Mutations in a minibinder against a flavodoxin-like domain-containing protein

The target is a flavodoxin-like domain-containing protein: MAYSKILIAYFSRRGNNYVGGRIMNLPIGNTEVIAKKIQELTGGDMFEIKTVKAYPEDYTETTEVAKEEKRQNARPELANKLDDINSYDVIFLGYPNWWGTMPMAVFTFLESYDFAGKTIVPFCTHEGSGMGSSERDIKKLCPNAKVLPGLAIRGSNVSKADKDIADWLKRLGFTS

The starting binder is: QTAEEVVNELEAAKTPEQALEVARKYGLKPDPDVANGYIIKASDGVYVNLRIQGDRHVVVVFQ

Predicted starting complex, target first:
Amino acid sequence: MAYSKILIAYFSRRGNNYVGGRIMNLPIGNTEVIAKKIQELTGGDMFEIKTVKAYPEDYTETTEVAKEEKRQNARPELANKLDDINSYDVIFLGYPNWWGTMPMAVFTFLESYDFAGKTIVPFCTHEGSGMGSSERDIKKLCPNAKVLPGLAIRGSNVSKADKDIADWLKRLGFTS
Amino acid sequence: QTAEEVVNELEAAKTPEQALEVARKYGLKPDPDVANGYIIKASDGVYVNLRIQGDRHVVVVFQ
């Protein structure tokens, strides 16, 4: 692991979100909080997966758009591109659990690059669903990548996740 | 009933049958995309999802 070059690619939504029983206006999305904590421990490069079409500001509208995207097996267009995936050995892939898996925009991301020979390390924020089917979906989309056991963190607990993240990274061999 | 109230009552249910009884009180609808899945729209606009998995149930909320 000492020579691995690390990318931290994540999808995250700030603003109007469900957090521990309430709808709150988050200045930083839950998945982004976890991505930043991983960056602090690993030194990886950060890449936020952004869509051309913004999701609604309203929480409830967003849930409905997300459900329809999943039903249609949509591939939302991304607003940003990674210049060079080939230089990275390890891809931390972060996302909220939307309706049982990754947001469809993350499917677009995974189909946009060649991950053969790379290691994908998932992390997921959720409120009850854990990873859902996301790890299986990543393996299906990236059959020639090594997919390591992911970390699922409740969005309401992200501020207190430092130990869980550190322990996970140590178990996987990314830190001592 | 707010999402917090719905979630608390569903999570307090000891069996899937009790959870379904609670959910029916709140006007559950089958989820067409999830086997043994149900959706409840809480009064604060939050969708609370109840999923029956054998002898247990899971409460899920879109983040």

All structures and binding effects described here are computed, not measured.

Is binding predicted to be tighter or looser after mutating binder phenylalanine 62 to methionine?

Result: Looser. Phe62 lies against target Tyr59, Thr62, Thr63, Ala66, Trp98 and Trp99, and its backbone hydrogen-bonds to Tyr59. The variant cannot be placed reliably, so the ring may help anchor this particular design. The start remains the reference, the best design so far, on which each variant is built.

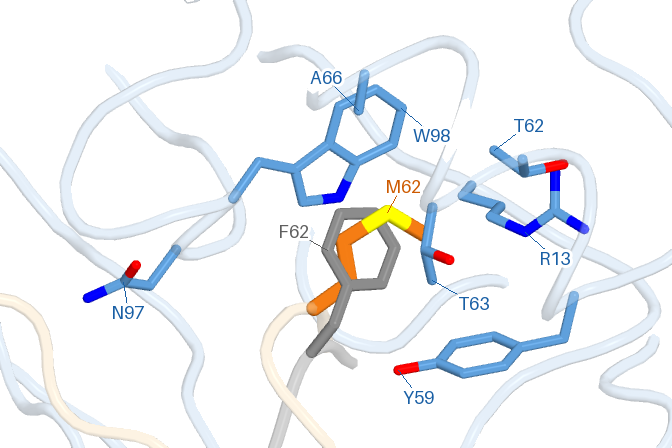
Phenylalanine 62 to methionine, with the old side chain gray, the new one orange, and target residues, including Tyr59 and Trp98, blue. Here and below, any dashes link polar atoms that lie close in one sampled model; the text goes by what most predictions agree on, which may be fewer bonds.

What is the expected binding outcome of mutating binder valine 46 to leucine?

Result: Probably much diminished binding. Val46, on the second strand, nestles against target Tyr18, Ile23 and Tyr59. Leucine is also hydrophobic but yields no dependable pose, suggesting that this patch needs a shorter side chain.

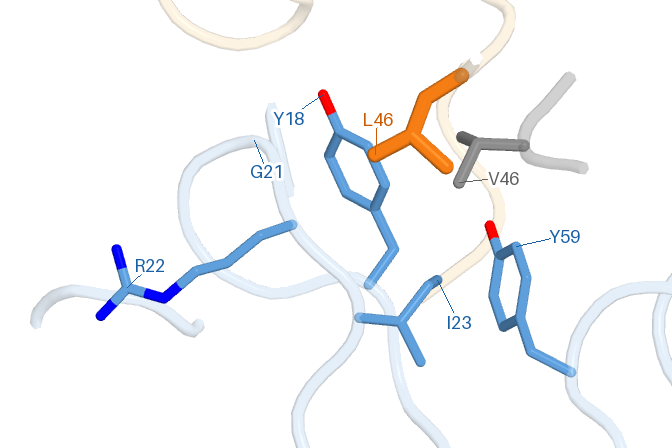
Valine 46 to leucine, beside target Tyr18, Ile23 and Tyr59.

Is binder isoleucine 39 to arginine a predicted upgrade over the reference?

Result: No, it is a downgrade. Ile39, on the first strand, only grazes target Lys67. Arginine might repel that lysine, though the variant's placement is too uncertain to tell.

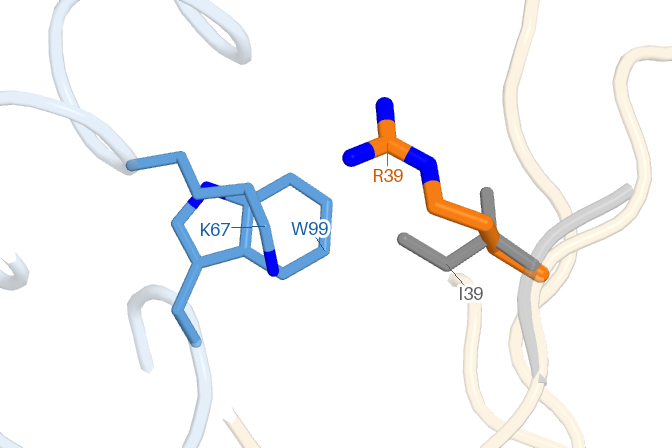
Isoleucine 39 to arginine, overlaid on the earlier pose, with target Lys67 and Trp99.

Is predicted binding improved by mutating binder glycine 45 to tyrosine?

Result: It appears not; it worsens greatly. Gly45, on the second strand, hydrogen-bonds through its backbone to target Thr60. No convincing complex emerges with tyrosine, perhaps because this close approach leaves no room for a ring.

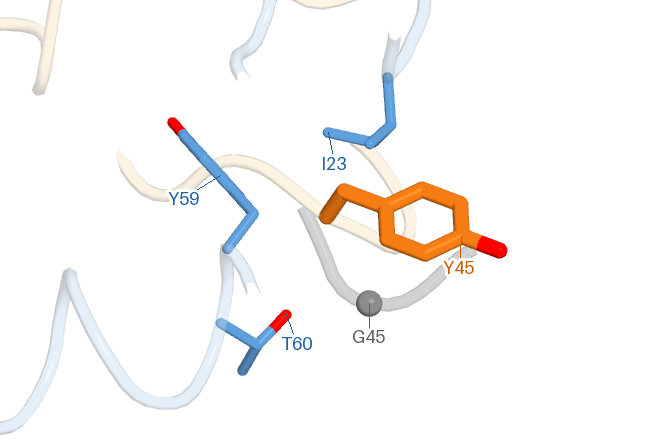
Glycine 45 to tyrosine, near target Ile23, Tyr59 and Thr60.

Is binder valine 59 to alanine a gain, a loss or neutral for modelled binding?

Result: A loss. Val59, on the third strand, only brushes target Glu127 and Gly128, yet the variant has no well-defined pose. Such faint contacts explain little; alanine may support the strand less well than valine.

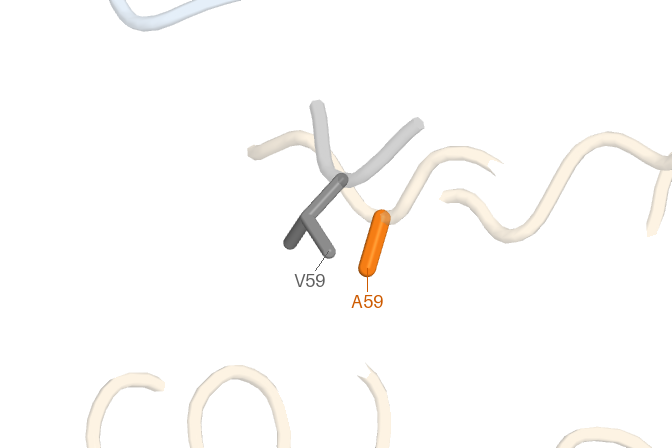
Valine 59 to alanine, with no target residue close enough to show.

Is binder glutamine 63 to histidine predicted to strengthen or weaken binding?

Result: Predicted to weaken it. The terminal Gln63 touches and hydrogen-bonds to target Thr125 and His126, and pairs backbones with Tyr18. The variant's position is unresolved; a rigid ring may be unable to reproduce the flexible amide's bonds.

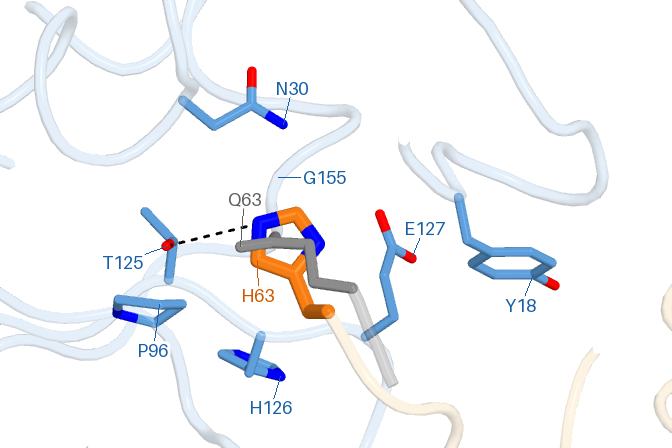
Glutamine 63 to histidine, among target Tyr18, Thr125 and His126.

Should tighter or looser binding be expected from binder asparagine 49 to glutamine?

Result: Much tighter, in the prediction. Asn49, on the second strand, scarcely reaches target Trp99, whereas glutamine, one carbon longer, rests against it. Binder Ile39 and Tyr47 also meet Trp99, and binder Asp33 reaches target Arg71. This gathering around the tryptophan seems to outweigh losing binder Val60's contact with target Ser129 and binder Val61's backbone bond to target Glu127. The variant becomes the reference.

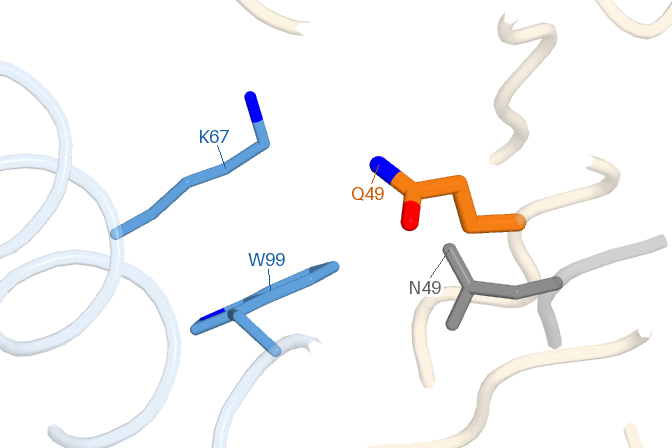
Asparagine 49 to glutamine, beside target Lys67 and Trp99.

What binding outcome is expected from binder glutamine 49 to histidine?

Result: Probably much diminished binding. Histidine still touches target Trp99, and binder Val60 regains target Ser129, but the new contacts of binder Asp33, Ile39 and Tyr47 disappear. Glutamine's value therefore seems to lie in the surrounding fit it permits.

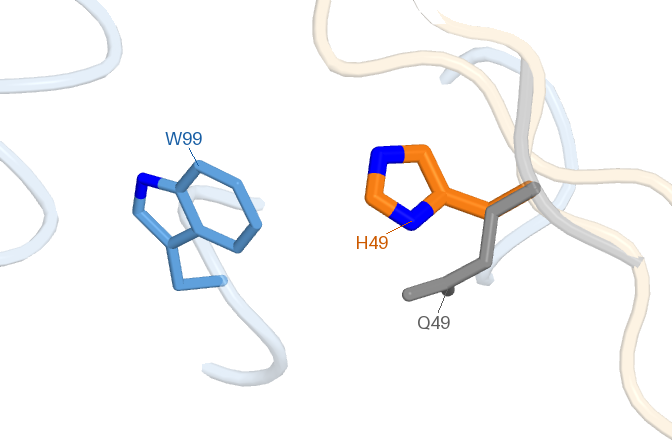
Glutamine 49 to histidine at target Trp99, with the old binder overlaid on the new pose.

For computed binding, is binder glutamate 4 to methionine an upgrade?

Result: No, it is a large downgrade. Glu4, in the first helix, contacts target Gly21, and methionine adds Gly20. Elsewhere, binder Gln63 gains a backbone bond to target Asn97, while binder Tyr47 loses target Glu64 and Trp99. The hydrophobic side chain may be shifting the wider interface unfavorably.

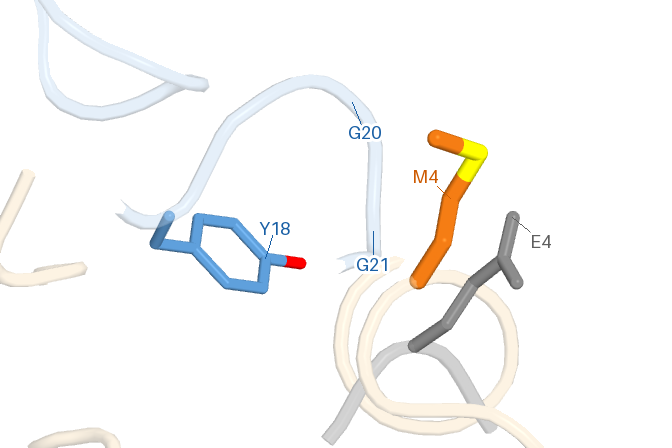
Glutamate 4 to methionine, near target Tyr18, Gly20 and Gly21.

Does mutating binder aspartate 31 to glycine improve predicted binding?

Result: It appears not; it worsens. Asp31, in a loop, forms a salt bridge with target Lys67, whereas glycine makes no lasting contact. Among other shifts, binder Asp33 leaves target Arg71 and binder Arg51 loses its bond to the backbone of target Trp99. The negative charge probably helps hold this loop against a positive target helix.

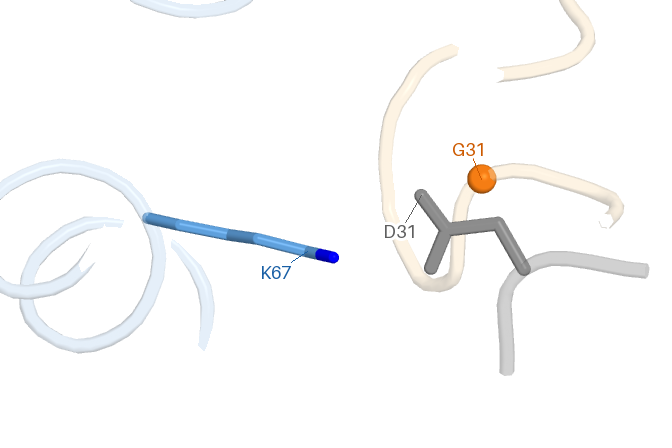
Aspartate 31 to glycine, opposite target Lys67.

Does binder glycine 45 to leucine count as a predicted gain, loss or neutral change?

Result: A large loss. Glycine's backbone bonds to target Thr60, and leucine, like tyrosine, leaves no trustworthy pose. Both results suggest a need for glycine's small size or backbone freedom.

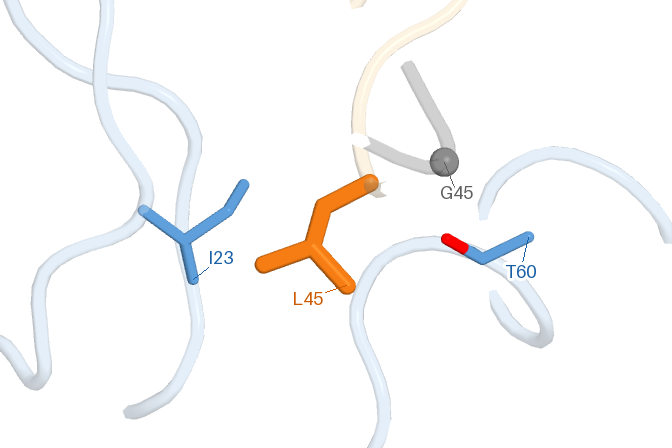
Glycine 45 to leucine, near target Ile23 and Thr60.

Is binder glutamine 63 to tyrosine predicted to strengthen or weaken binding?

Result: Predicted to weaken it greatly. Tyrosine spreads across more of the target and hydrogen-bonds to Asn30 and the Asn97 backbone, but gives up glutamine's bonds to target Tyr18, Thr125 and His126. A broader footprint apparently cannot replace that polar fit.

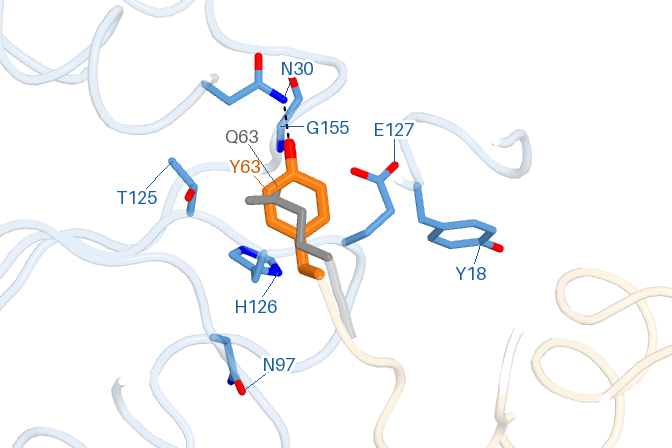
Glutamine 63 to tyrosine, among target Tyr18, Asn30, Asn97, Thr125 and His126.

Is modelled binding tighter or looser after mutating binder tyrosine 47 to methionine?

Result: Neither, really. This second-strand position keeps its contact with target Trp99 but loses its packing and hydrogen bond with Glu64, while binder Lys41 gains target Thr60. The bond to Glu64 seems dispensable, so its loss alone is unlikely to explain the result with Met4. The reference keeps Tyr47.

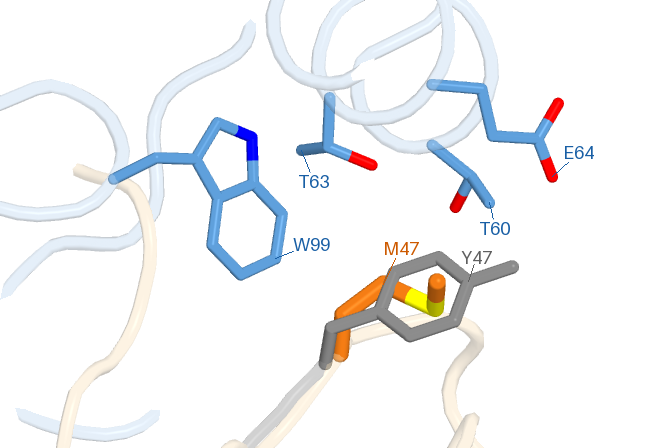
Tyrosine 47 to methionine, with target Thr60, Glu64 and Trp99.

What is the expected effect on binding of mutating binder valine 59 to isoleucine?

Result: Probably improved binding. In the reference, Val59 just skims target Gly128 and Ser129, whereas Ile59 hydrogen-bonds to Ser129. Because that bond comes from the backbone, the larger branched side chain presumably helps indirectly, by positioning the strand. This variant, carrying Gln49 and Ile59, becomes the reference.

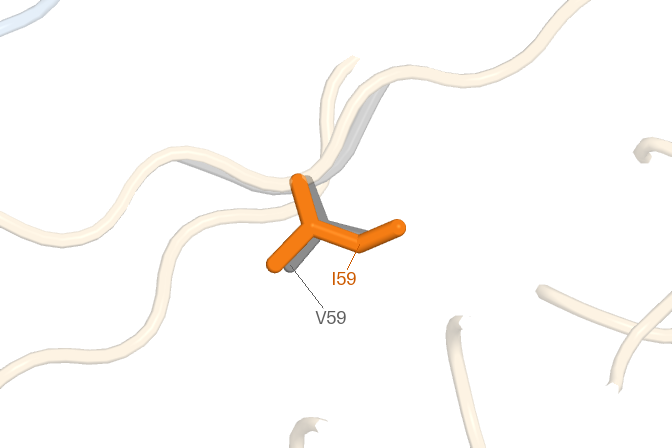
Valine 59 to isoleucine, with no target residue near enough to draw.

Is binder alanine 3 to isoleucine an upgrade in predicted binding?

Result: No, it is a steep downgrade. Ala3, in the first helix, sits against target Tyr18, while Ile3 meets target Trp99 in a different pose. The original arrangement probably cannot accommodate the added bulk.

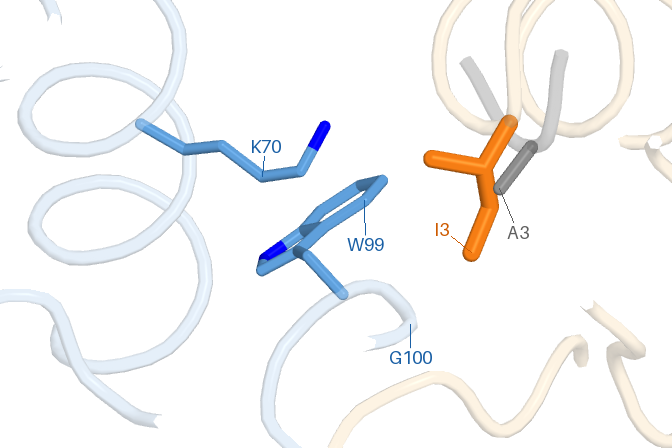
Alanine 3 to isoleucine near target Lys70, Trp99 and Gly100, with the old binder overlaid on the new pose.

Is the present reference predicted to improve on mutating its phenylalanine 62 to methionine?

Result: It appears so. Met62 keeps the backbone bond to target Tyr59 and all of phenylalanine's packing partners except Tyr59 itself. Binder Ile39 gains target Lys67, while binder Val61 and Gln63 lose backbone bonds to target Ser129 and Tyr18, respectively. These contacts do not clearly explain the gain. The same mutation harms the starting design, so its benefit seems to depend on Gln49, Ile59 or both. The variant becomes the reference.

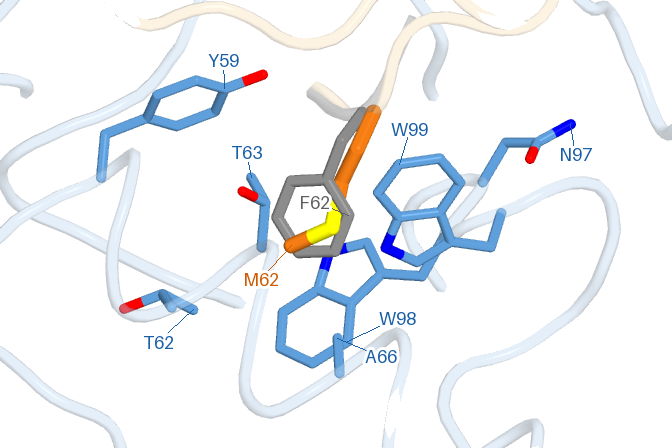
Phenylalanine 62 to methionine, among target Tyr59, Thr63, Trp98 and Trp99.

Is binder alanine 35 to proline a gain, a loss or neutral for computed binding?

Result: Neutral. Neither residue consistently touches the target, and the loop appears to tolerate proline's rigidity. The reference keeps Ala35.

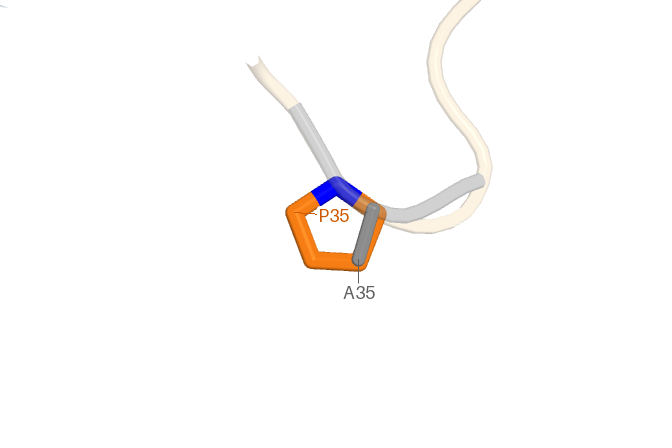
Alanine 35 to proline, with no target residue close enough to show.

Is binder glutamate 4 to alanine predicted to strengthen or weaken binding?

Result: Neither; predicted binding stays about the same. Glutamate rests on target Gly21, while alanine only grazes Tyr18 and Gly21. The charge seems unnecessary, suggesting that methionine's penalty comes from what it adds. Glu4 stays.

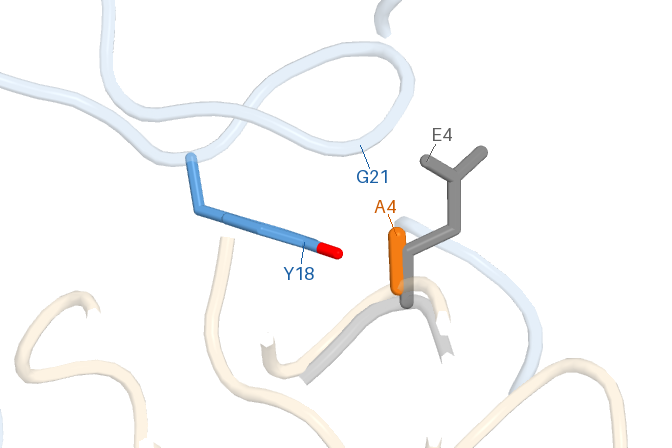
Glutamate 4 to alanine, near target Tyr18 and Gly21.

The best design overall combines asparagine 49 to glutamine, valine 59 to isoleucine and phenylalanine 62 to methionine. It has a confidently modelled interface and is predicted to bind far better than the start.

Its sequence is: QTAEEVVNELEAAKTPEQALEVARKYGLKPDPDVANGYIIKASDGVYVQLRIQGDRHVIVVMQ

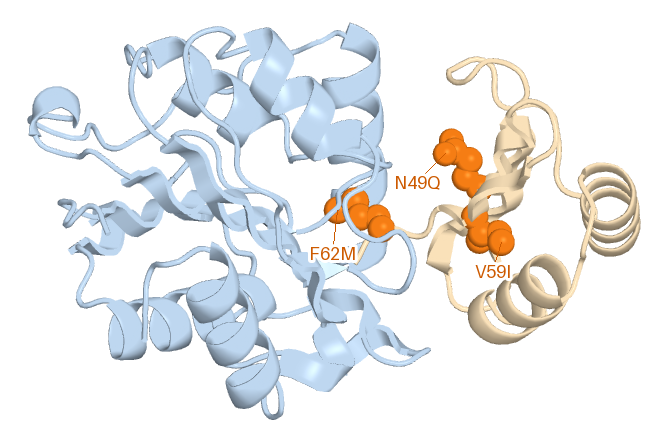
The final complex, with the target pale blue, the binder pale orange and the side chains that differ from the start as orange spheres.

The predictions favor a binder that surrounds target Trp99, using glutamine at position 49 alongside Ile39, Val60 and tyrosine or methionine at 47. They prefer isoleucine at binder position 59 and a large hydrophobic residue at 62, where methionine surpasses phenylalanine once Gln49 and Ile59 are present. They also favor specific polar partners: binder Asp31 for target Lys67, and binder Gln63 for target Thr125.

Where the chains approach closely, compact residues fare best, with binder Ala3 and Val46 against target Tyr18 and binder Gly45 against target Thr60. On the binder, the predictions disfavor extra bulk at those positions, methionine at 4, glycine at 31, arginine at 39, histidine at 49, alanine at 59 and aromatic rings at 63.